# Recognition of a bacterial OB-fold protein by a minibinder

The target was a bacterial OB-fold domain-containing protein, or possibly one domain of it: MAQSVPAQPALYSASGKPPSLNGGRCRKCGYVFFPPQHYGCESCGAPGEELEAVVLPGRGKLHSFATVHLHQGKGIEAPFTVGVILLDDGPAIRSILTTRTGEGLRAGDRMSATMAAQGSDEQGREVMELRFEKSAR

The starting binder had 89 residues: GEDVYVTIYPGSEEEVEDYRVRVFPLEDNYLVEIEDEDGNLQFFLFTPYEDNEITSVSVRVNEEEGYFEVTVELEDGQRFTFRIPFEPQ

A model of the two together, with the target as the first chain:
């Protein structure tokens, strides 16, 4: 009964250490992006069939961050911190960080993906969301 | 649907005076990112109706009153307008 599922299985894989992200790459110009899509390359204009799936390891560098104190979203209680993460393999992404107020963080810190439990689904399975945290490496 | 990614227009950014605004999907919300000319960020989350993609984002800045006014338009013509106060420094 105590199973876990990723909240967004199309976007990331919880099985790795660290978890990975399911991104895309344009085979015409090499542009790497996240989240995946098949409409067309935003960098060079290649049609969607030139876009291919790519696994992006959940490691990167903290570019910038800010703490959210007020919002109208659901499923998360302020304060929380969002970081801009430059993934080692390409795109900048936005992710909620494991620290609430960004204490101990600074630009340039190494960051790695991690999974955090965020409640249960209708079948009682633990829902896991992707977060980023400061890493030693 | 199922694994529908809300494609917020890559490059979904609008420069308003000295600010740049981007919108990203983040979990079950949209994340509004406001960047000033020095690179300082402010974020705001909001929740759209299900399965309704964003077709445009615009922003107005009211520096006198100290807020951003962000308008989001969805594919079905719905519009949301938020006043996002400047974060205290």
């Amino acid at each position: 009964m105590a199973q876990s599922v990723p909240a967004q299985p199309a976007l990331y894989s919880a099985s790795g250490k660290p978890p990975s992200l399911n991104g895309g790459r344009c085979r015409k110009c090499g542009y790497v992006f996240f989240p995946p899509q098949h409409y067309g390359c935003e960098s060079c204009g290649a049609p969607g069939e030139e876009l291919e799936a790519v696994v992006l390891p959940g490691r990167g560098k903290l570019h910038s961050f800010a703490t959210v104190h007020l919002h109208q979203g659901k499923g998360i209680e302020a304060p929380f911190t969002v970081g801009v993460i430059l993934l080692d393999d390409g795109p900048a992404i936005r992710s909620i960080l494991t620290t609430r107020t960004g204490e101990g963080l600074r630009a340039g810190d190494r960051m790695s993906a991690t999974m955090a439990a965020q409640g249960s689904d209708e079948q009682g399975r633990e829902v896991m969301e992707l977060r980023f945290e400061k890493s030693a490496r | 649907g199922e694994d529908v990614y809300v494609t917020i227009y890559p490059g979904s950014e609008e420069e308003v005076e000295d600010y740049r605004v981007r919108v990203f999907p983040l979990e079950d919300n949209y994340l509004v990112e406001i960047e000033d000319e020095d690179g300082n960020l402010q974020f705001f989350l909001f929740t759209p109706y299900e399965d309704n993609e964003i077709t445009s984002v615009s922003v107005r800045v009211n520096e006198e009153e100290g807020y951003f006014e962000v308008t989001v338009e969805l594919e079905d013509g719905q519009r949301f307008t938020f006043r996002i106060p400047f974060e205290p420094q």

The site combined a strand surface of the target, bearing A66, V82, R94 and I96, with a loop running from H69 to K74. Binder strands 2 and 3 lay over the strand surface, while strand 4 extended along the loop. All structures and binding effects described here were computed, not measured. Each round mutated the binder's parent sequence, the best design up to that point.

## Round 1. F46Y, Y49E, I54L

These mutations were predicted to be beneficial. On strand 4, F46 had only grazed target Q72 and G73, whereas Y46 rested against Q72. The loop substitution Y49E introduced a salt bridge to target K74, and position 54 stayed clear of the target. The new contacts may have outweighed losses nearby, including the hydrogen bond from binder T47 to the K74 backbone. This variant became the parent sequence.

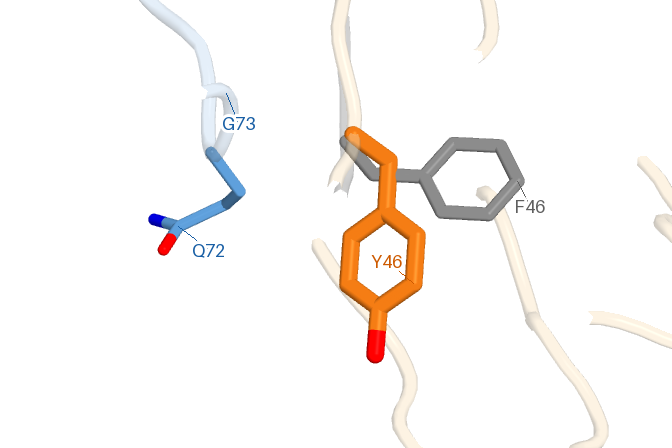
F46Y beside target Q72 and G73, with the old side chain gray, the new one orange and target residues blue. The close-ups each come from a single predicted structure, whose polar contacts are dashed; some don't hold up in repeat predictions, and the text doesn't count them.

## Round 2. D3G, E27K, L41F, F82M

The set was predicted to be strongly deleterious. Reversing the charge at loop position 27 traded a salt bridge with target R131 for one with E129, leaving lysine near the like-charged R131. F41 engaged target H63, S64 and V84, M82 kept the Q72 contact, and G3 lay outside the interface. However, binder residues 44 to 46 lost part of their hold on target H71 to G73, a possible source of the penalty.

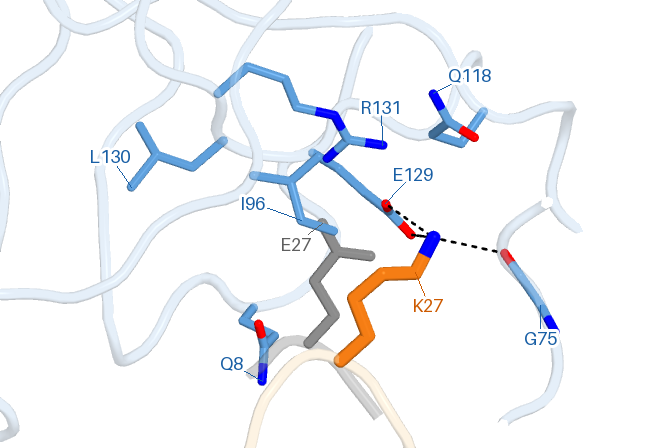
E27K with target residues including I96, E129 and R131.

## Round 3. L26M, F44G, L45M, T47N

A deleterious effect was predicted. M45 preserved the contacts of leucine, while M26 and N47 broadened theirs. Glycine at 44, however, removed the ring that had lain against target H71 and Q72. Since glycine also tends to destabilize strands, it was the likeliest cause.

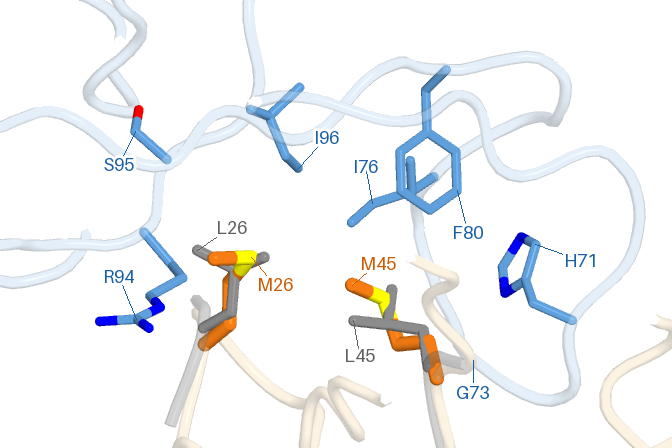
L45M and L26M with target H71, G73, F80 and R94 to I96.

## Round 4. N29Q, V32I, T47S, T55V

This combination was predicted to be beneficial and became the parent sequence. On strand 3, the longer Q29 retained the hydrogen bond to the target K74 backbone and added close packing against that residue. S47 kept its backbone bond to target Q72 and gained contact with G73. Neither I32 nor V55 engaged the target. Elsewhere, binder P25 met target P35, and binder E27 exchanged its R131 salt bridge for a hydrogen bond to target Y12. A closer fit along the loop may have helped, though no single mutation could be credited.

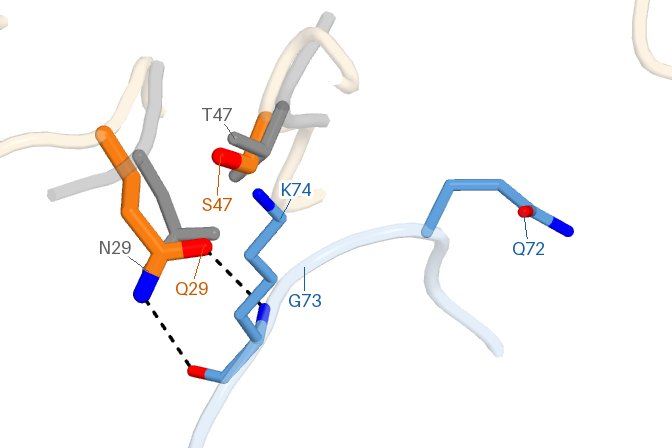
T47S and N29Q beside target Q72, G73 and K74.

## Round 5. F24L, L31A, F44N

Together these were predicted to be highly deleterious, and the binder could not be placed reliably. In the parent sequence, F24 leaned on target R94, L31 on V82 and R94, and F44 on L70 to Q72. Shrinking all three probably removed too much nonpolar surface.

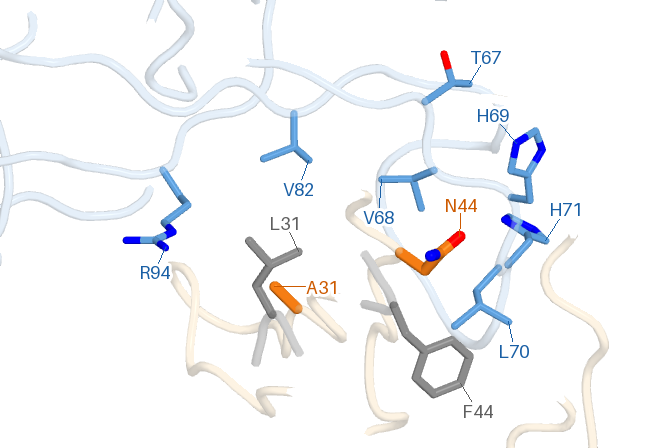
F44N and L31A with target T67 to H71, V82 and R94.

## Round 6. L31M, E33D, L41I, F43Y

The prediction was strongly deleterious, with no dependable binding geometry. A shorter acid at 33 might have struggled to maintain the salt bridge to target R94. Tyrosine at 43 would bring a hydroxyl toward nonpolar target A66 and V82, while M31 and I41 would reshape the adjoining surface. These explanations rested on the parent structure alone.

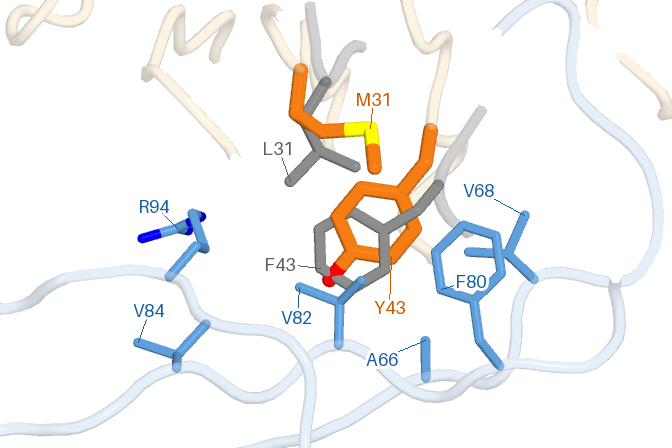
F43Y and L31M with target residues including A66, V82 and R94.

## Round 7. E27D, F44Y, L45A

These changes were predicted to be markedly deleterious, and the binder shifted. A45 still touched target F80 but lost H71 and the backbone hydrogen bonds to Q72 and G73, suggesting that leucine had helped seat the strand. Y44 left target L70 to Q72 and only brushed V68. D27 paired with target R131 in place of the bonds to Y12 and L130.

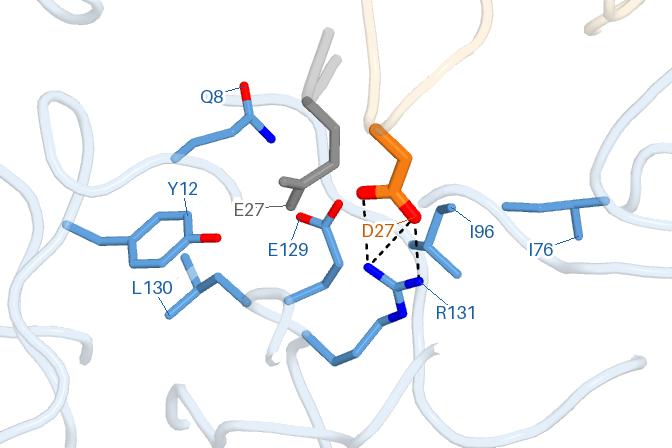
E27D with target Y12, E129, L130 and R131.

## Round 8. R22K, E27I, F44A, E87I

A large deleterious effect was predicted. K22, like arginine, held a positive charge near target R94. I27 could not form side-chain hydrogen bonds and lay against target Q8 and L11 instead. A44 and I87 gave up their contacts with target L70 to Q72 and H69, respectively, probably loosening the grip on that loop.

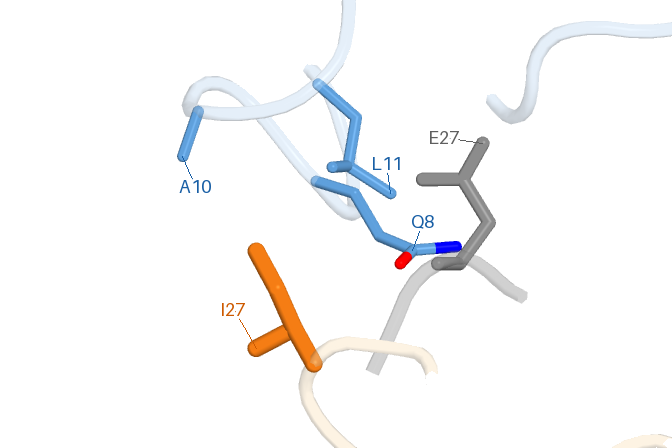
E27I near target Q8, A10 and L11, with the old binder superposed on the new pose.

## Round 9. E27D, S47T, L54A

The variant was predicted to be deleterious. The shorter D27 kept the hydrogen bond to target Y12 but lost the one to the L130 backbone. T47 gained a bond to the target K74 backbone, while binder Q29 lost its packing there. Position 54 remained away from the target, so any effect of alanine was presumably indirect.

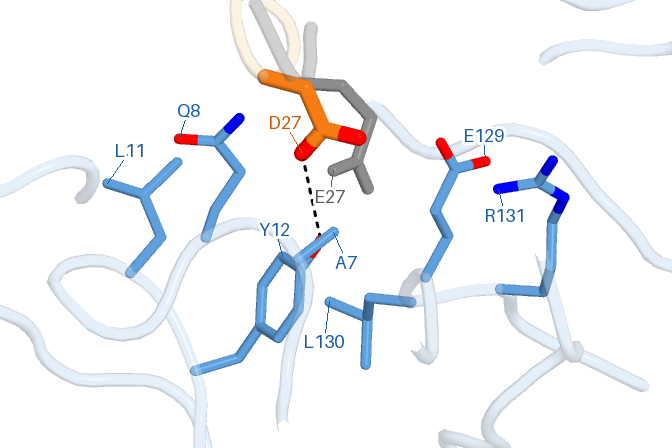
E27D with target Q8, Y12, E129 and L130.

## Round 10. L41Y, F43L, S47N, E87Q

This set was predicted to be severely deleterious, although the mutated positions changed their contacts little. L43 still met target A66 and V82 and added V68, Y41 remained peripheral, and N47 and Q87 kept the same partners. Binder E27 switched from target Y12 and L130 to R131. Leucine may have covered the nonpolar patch less well than phenylalanine, but the contacts did not explain so large a penalty.

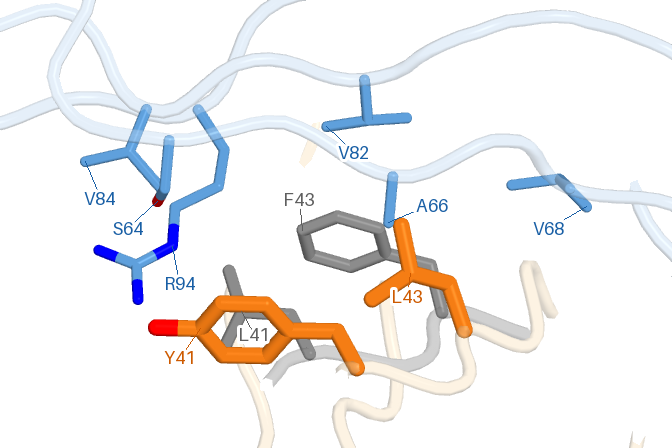
F43L and L41Y with target S64, A66, V68 and V82.

## Round 11. E27Q, E49Q, E87S

Replacing these three loop acids was predicted to be neutral. Q27 stayed against target E129 without charge repulsion but lost the hydrogen bonds to Y12 and L130. Position 49 only skimmed target K74 before and after, and S87 had a weaker contact with H69. None of these glutamates appeared indispensable, and the parent sequence was retained.

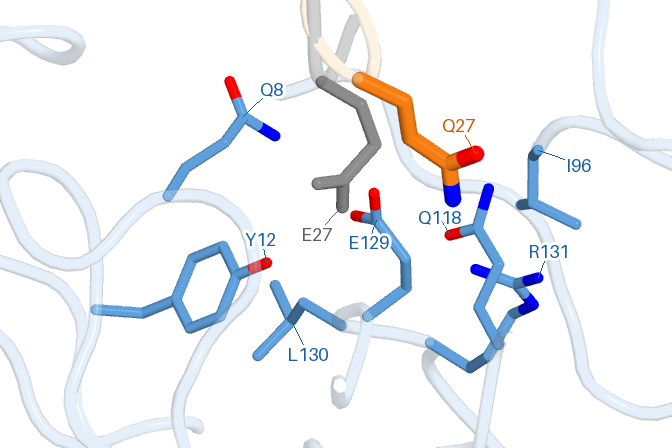
E27Q with target Y12, E129, L130 and R131.

## Round 12. R22F, L31I, E33A, L41I

The mutations were predicted to be strongly deleterious, leaving the binder's position uncertain. R22F removed a like charge near target R94, but E33A eliminated the acid that had paired with it. I31 and I41 added β-branched side chains at sites facing target V82 and V84. Loss of the salt bridge was a plausible contributor.

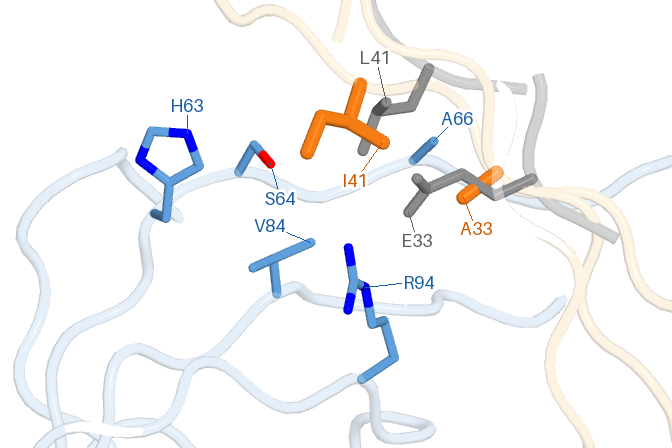
L41I and E33A with target S64, A66, V84 and R94.

## Round 13. D28N, Q29K, F44M

Here a sharply deleterious effect was predicted. Position 28 remained marginal, near target Q8. K29 lost hold of target G73 and K74, perhaps repelled by that lysine, and M44 retained only L70 of the ring's former partners. Binder L45 lost its backbone bond to target G73 and gained one to L70, suggesting that the strand pairing had slipped.

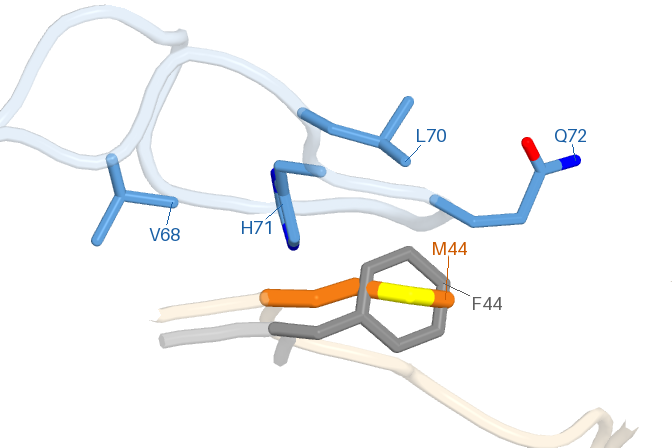
F44M beside target V68, L70, H71 and Q72.

## Round 14. E2D, Y46F, V70I

These conservative mutations were predicted to be neutral, and the parent sequence stood. D2 lost a faint contact with target E42, F46 touched Q72 more lightly than tyrosine had, and binder position 70 stayed outside the interface. The hydroxyl introduced at 46 in round 1 thus seemed to matter little here.

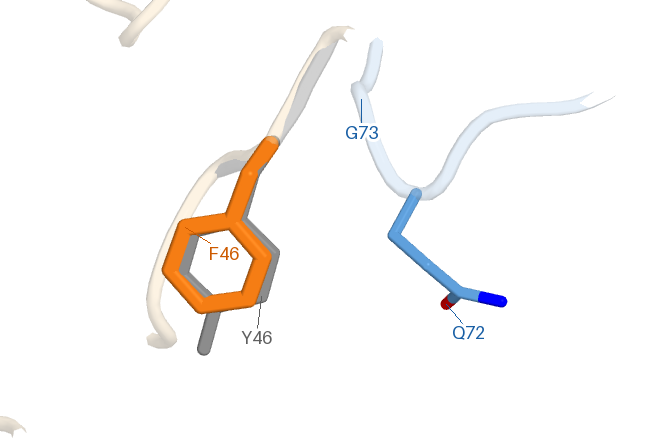
Y46F beside target Q72 and G73.

## Round 15. R22M, E27Q, L31I

The combination was predicted to be deleterious. M22 removed the like charge near target R94 without forming a contact, and Q27 kept only the bond to the L130 backbone. I31 still met R94 but no longer reached target V82. As E27Q had been tolerated in round 11, the lost nonpolar contact was the more probable cause.

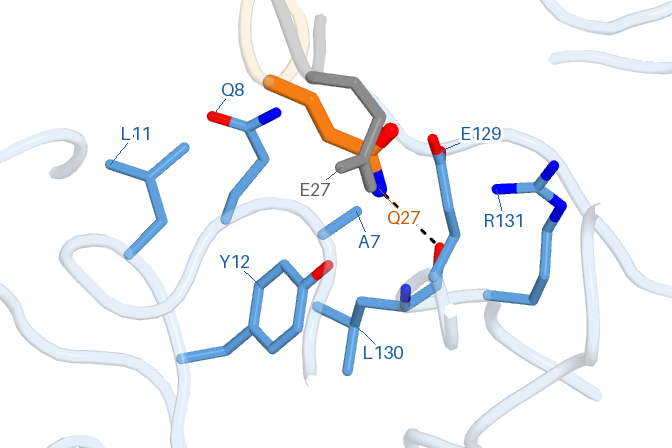
E27Q with target Y12, E129, L130 and R131.

## Round 16. L26R, E27Q, F43R, E87K

This set was predicted to be highly deleterious, and the binder adopted a different pose. Positions 26, 27 and 87 all disengaged, while R43 made backbone bonds to target H69 and L70 instead of covering A66 and V82. Arginine was probably ill suited to both that patch and target I96, given their nonpolar character and the nearby R94.

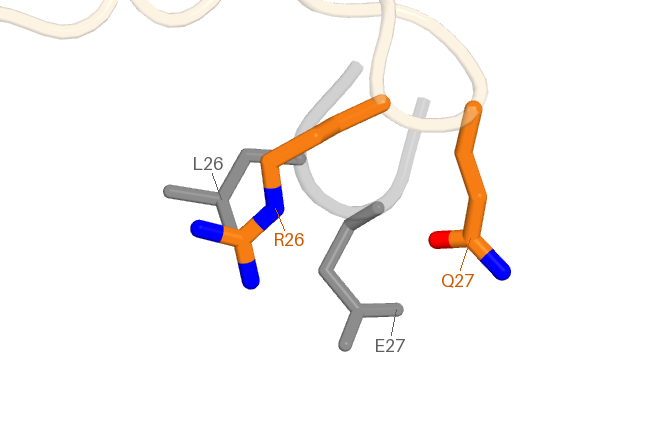
E27Q and L26R, with the old binder superposed on the new pose and no target residue near enough to draw.

## Round 17. L26F, Q29H, E87S

The predicted effect was deleterious. F26 spread from target I96 onto R94 and S95, but H29 left G73 and K74 for I76, forfeiting the hydrogen bond to the K74 backbone. S87 lost target H69. Since E87S had been tolerated earlier, the changes at 26 and 29 were the stronger suspects.

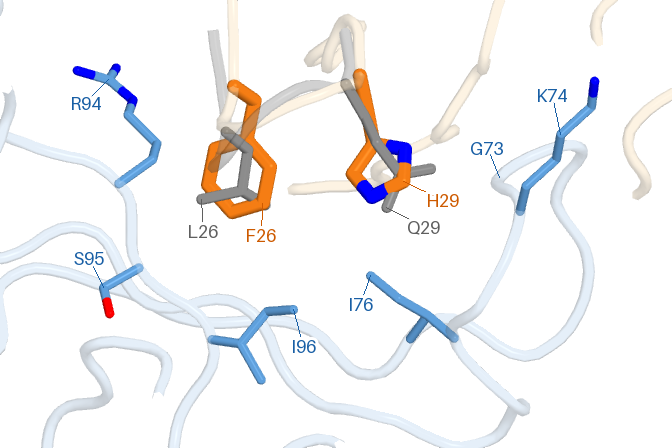
L26F and Q29H with target G73, K74, I76 and R94 to I96.

## Round 18. Y46F, S47T, E87L

These mutations were predicted to be deleterious. F46 kept its contact with target Q72, T47 added a hydrogen bond to the K74 backbone, and L87 only brushed T67 and H69. The contacts offered no clear explanation, although threonine at 47 had also accompanied a decline in round 9.

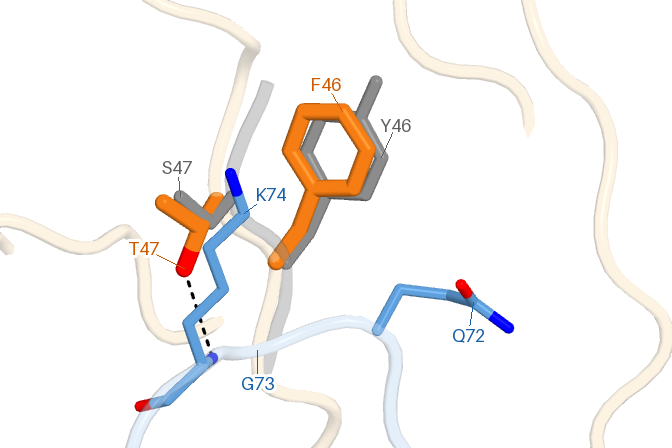
S47T and Y46F beside target Q72, G73 and K74.

## What the predictions favored

The best design came from round 4 and carried N29Q, V32I, F46Y, T47S, Y49E, I54L and T55V. It was predicted to be a large improvement on the start, with a confidently modelled interface.

Its sequence was: GEDVYVTIYPGSEEEVEDYRVRVFPLEDQYLIEIEDEDGNLQFFLYSPEEDNELVSVSVRVNEEEGYFEVTVELEDGQRFTFRIPFEPQ

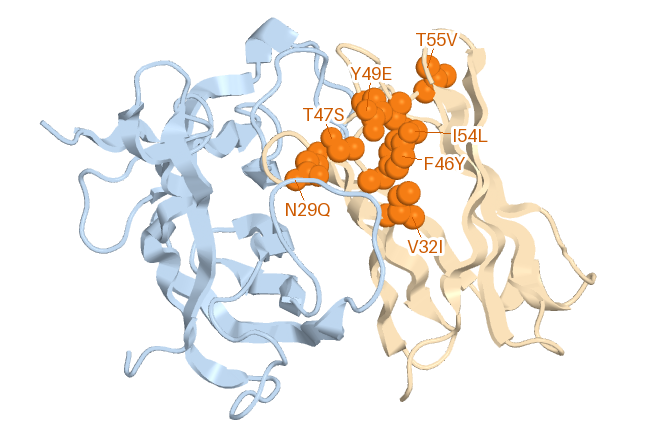
The final complex, with the target pale blue, the binder pale orange and side chains that differ from the start as orange spheres.

Because mutations came in groups, preferences at single positions remained inferences. Along the target loop, the predictions favored backbone pairing with Q72 and G73, supported by phenylalanine at binder position 44 and a sizeable nonpolar residue such as leucine at 45. Glutamine at 29, an aromatic ring at 46 and serine at 47 completed the fit against target Q72 to K74.

On the strand surface, the favored arrangement placed binder F43 and L31 over target V82, F43 also on A66, and L26 on I96. Target R94 was met by nonpolar contacts from binder F24 and L31 and a salt bridge from E33. Binder positions 27, 49 and 87 tolerated some uncharged polar replacements.

The predictions disfavored sets that trimmed the central nonpolar side chains, placed arginine against the nonpolar patches, or shortened or removed the acid at 33. Every variant that replaced binder L31, F43 or F44 fared worse, even with similar side chains, suggesting that this site required a matching shape as well as hydrophobicity.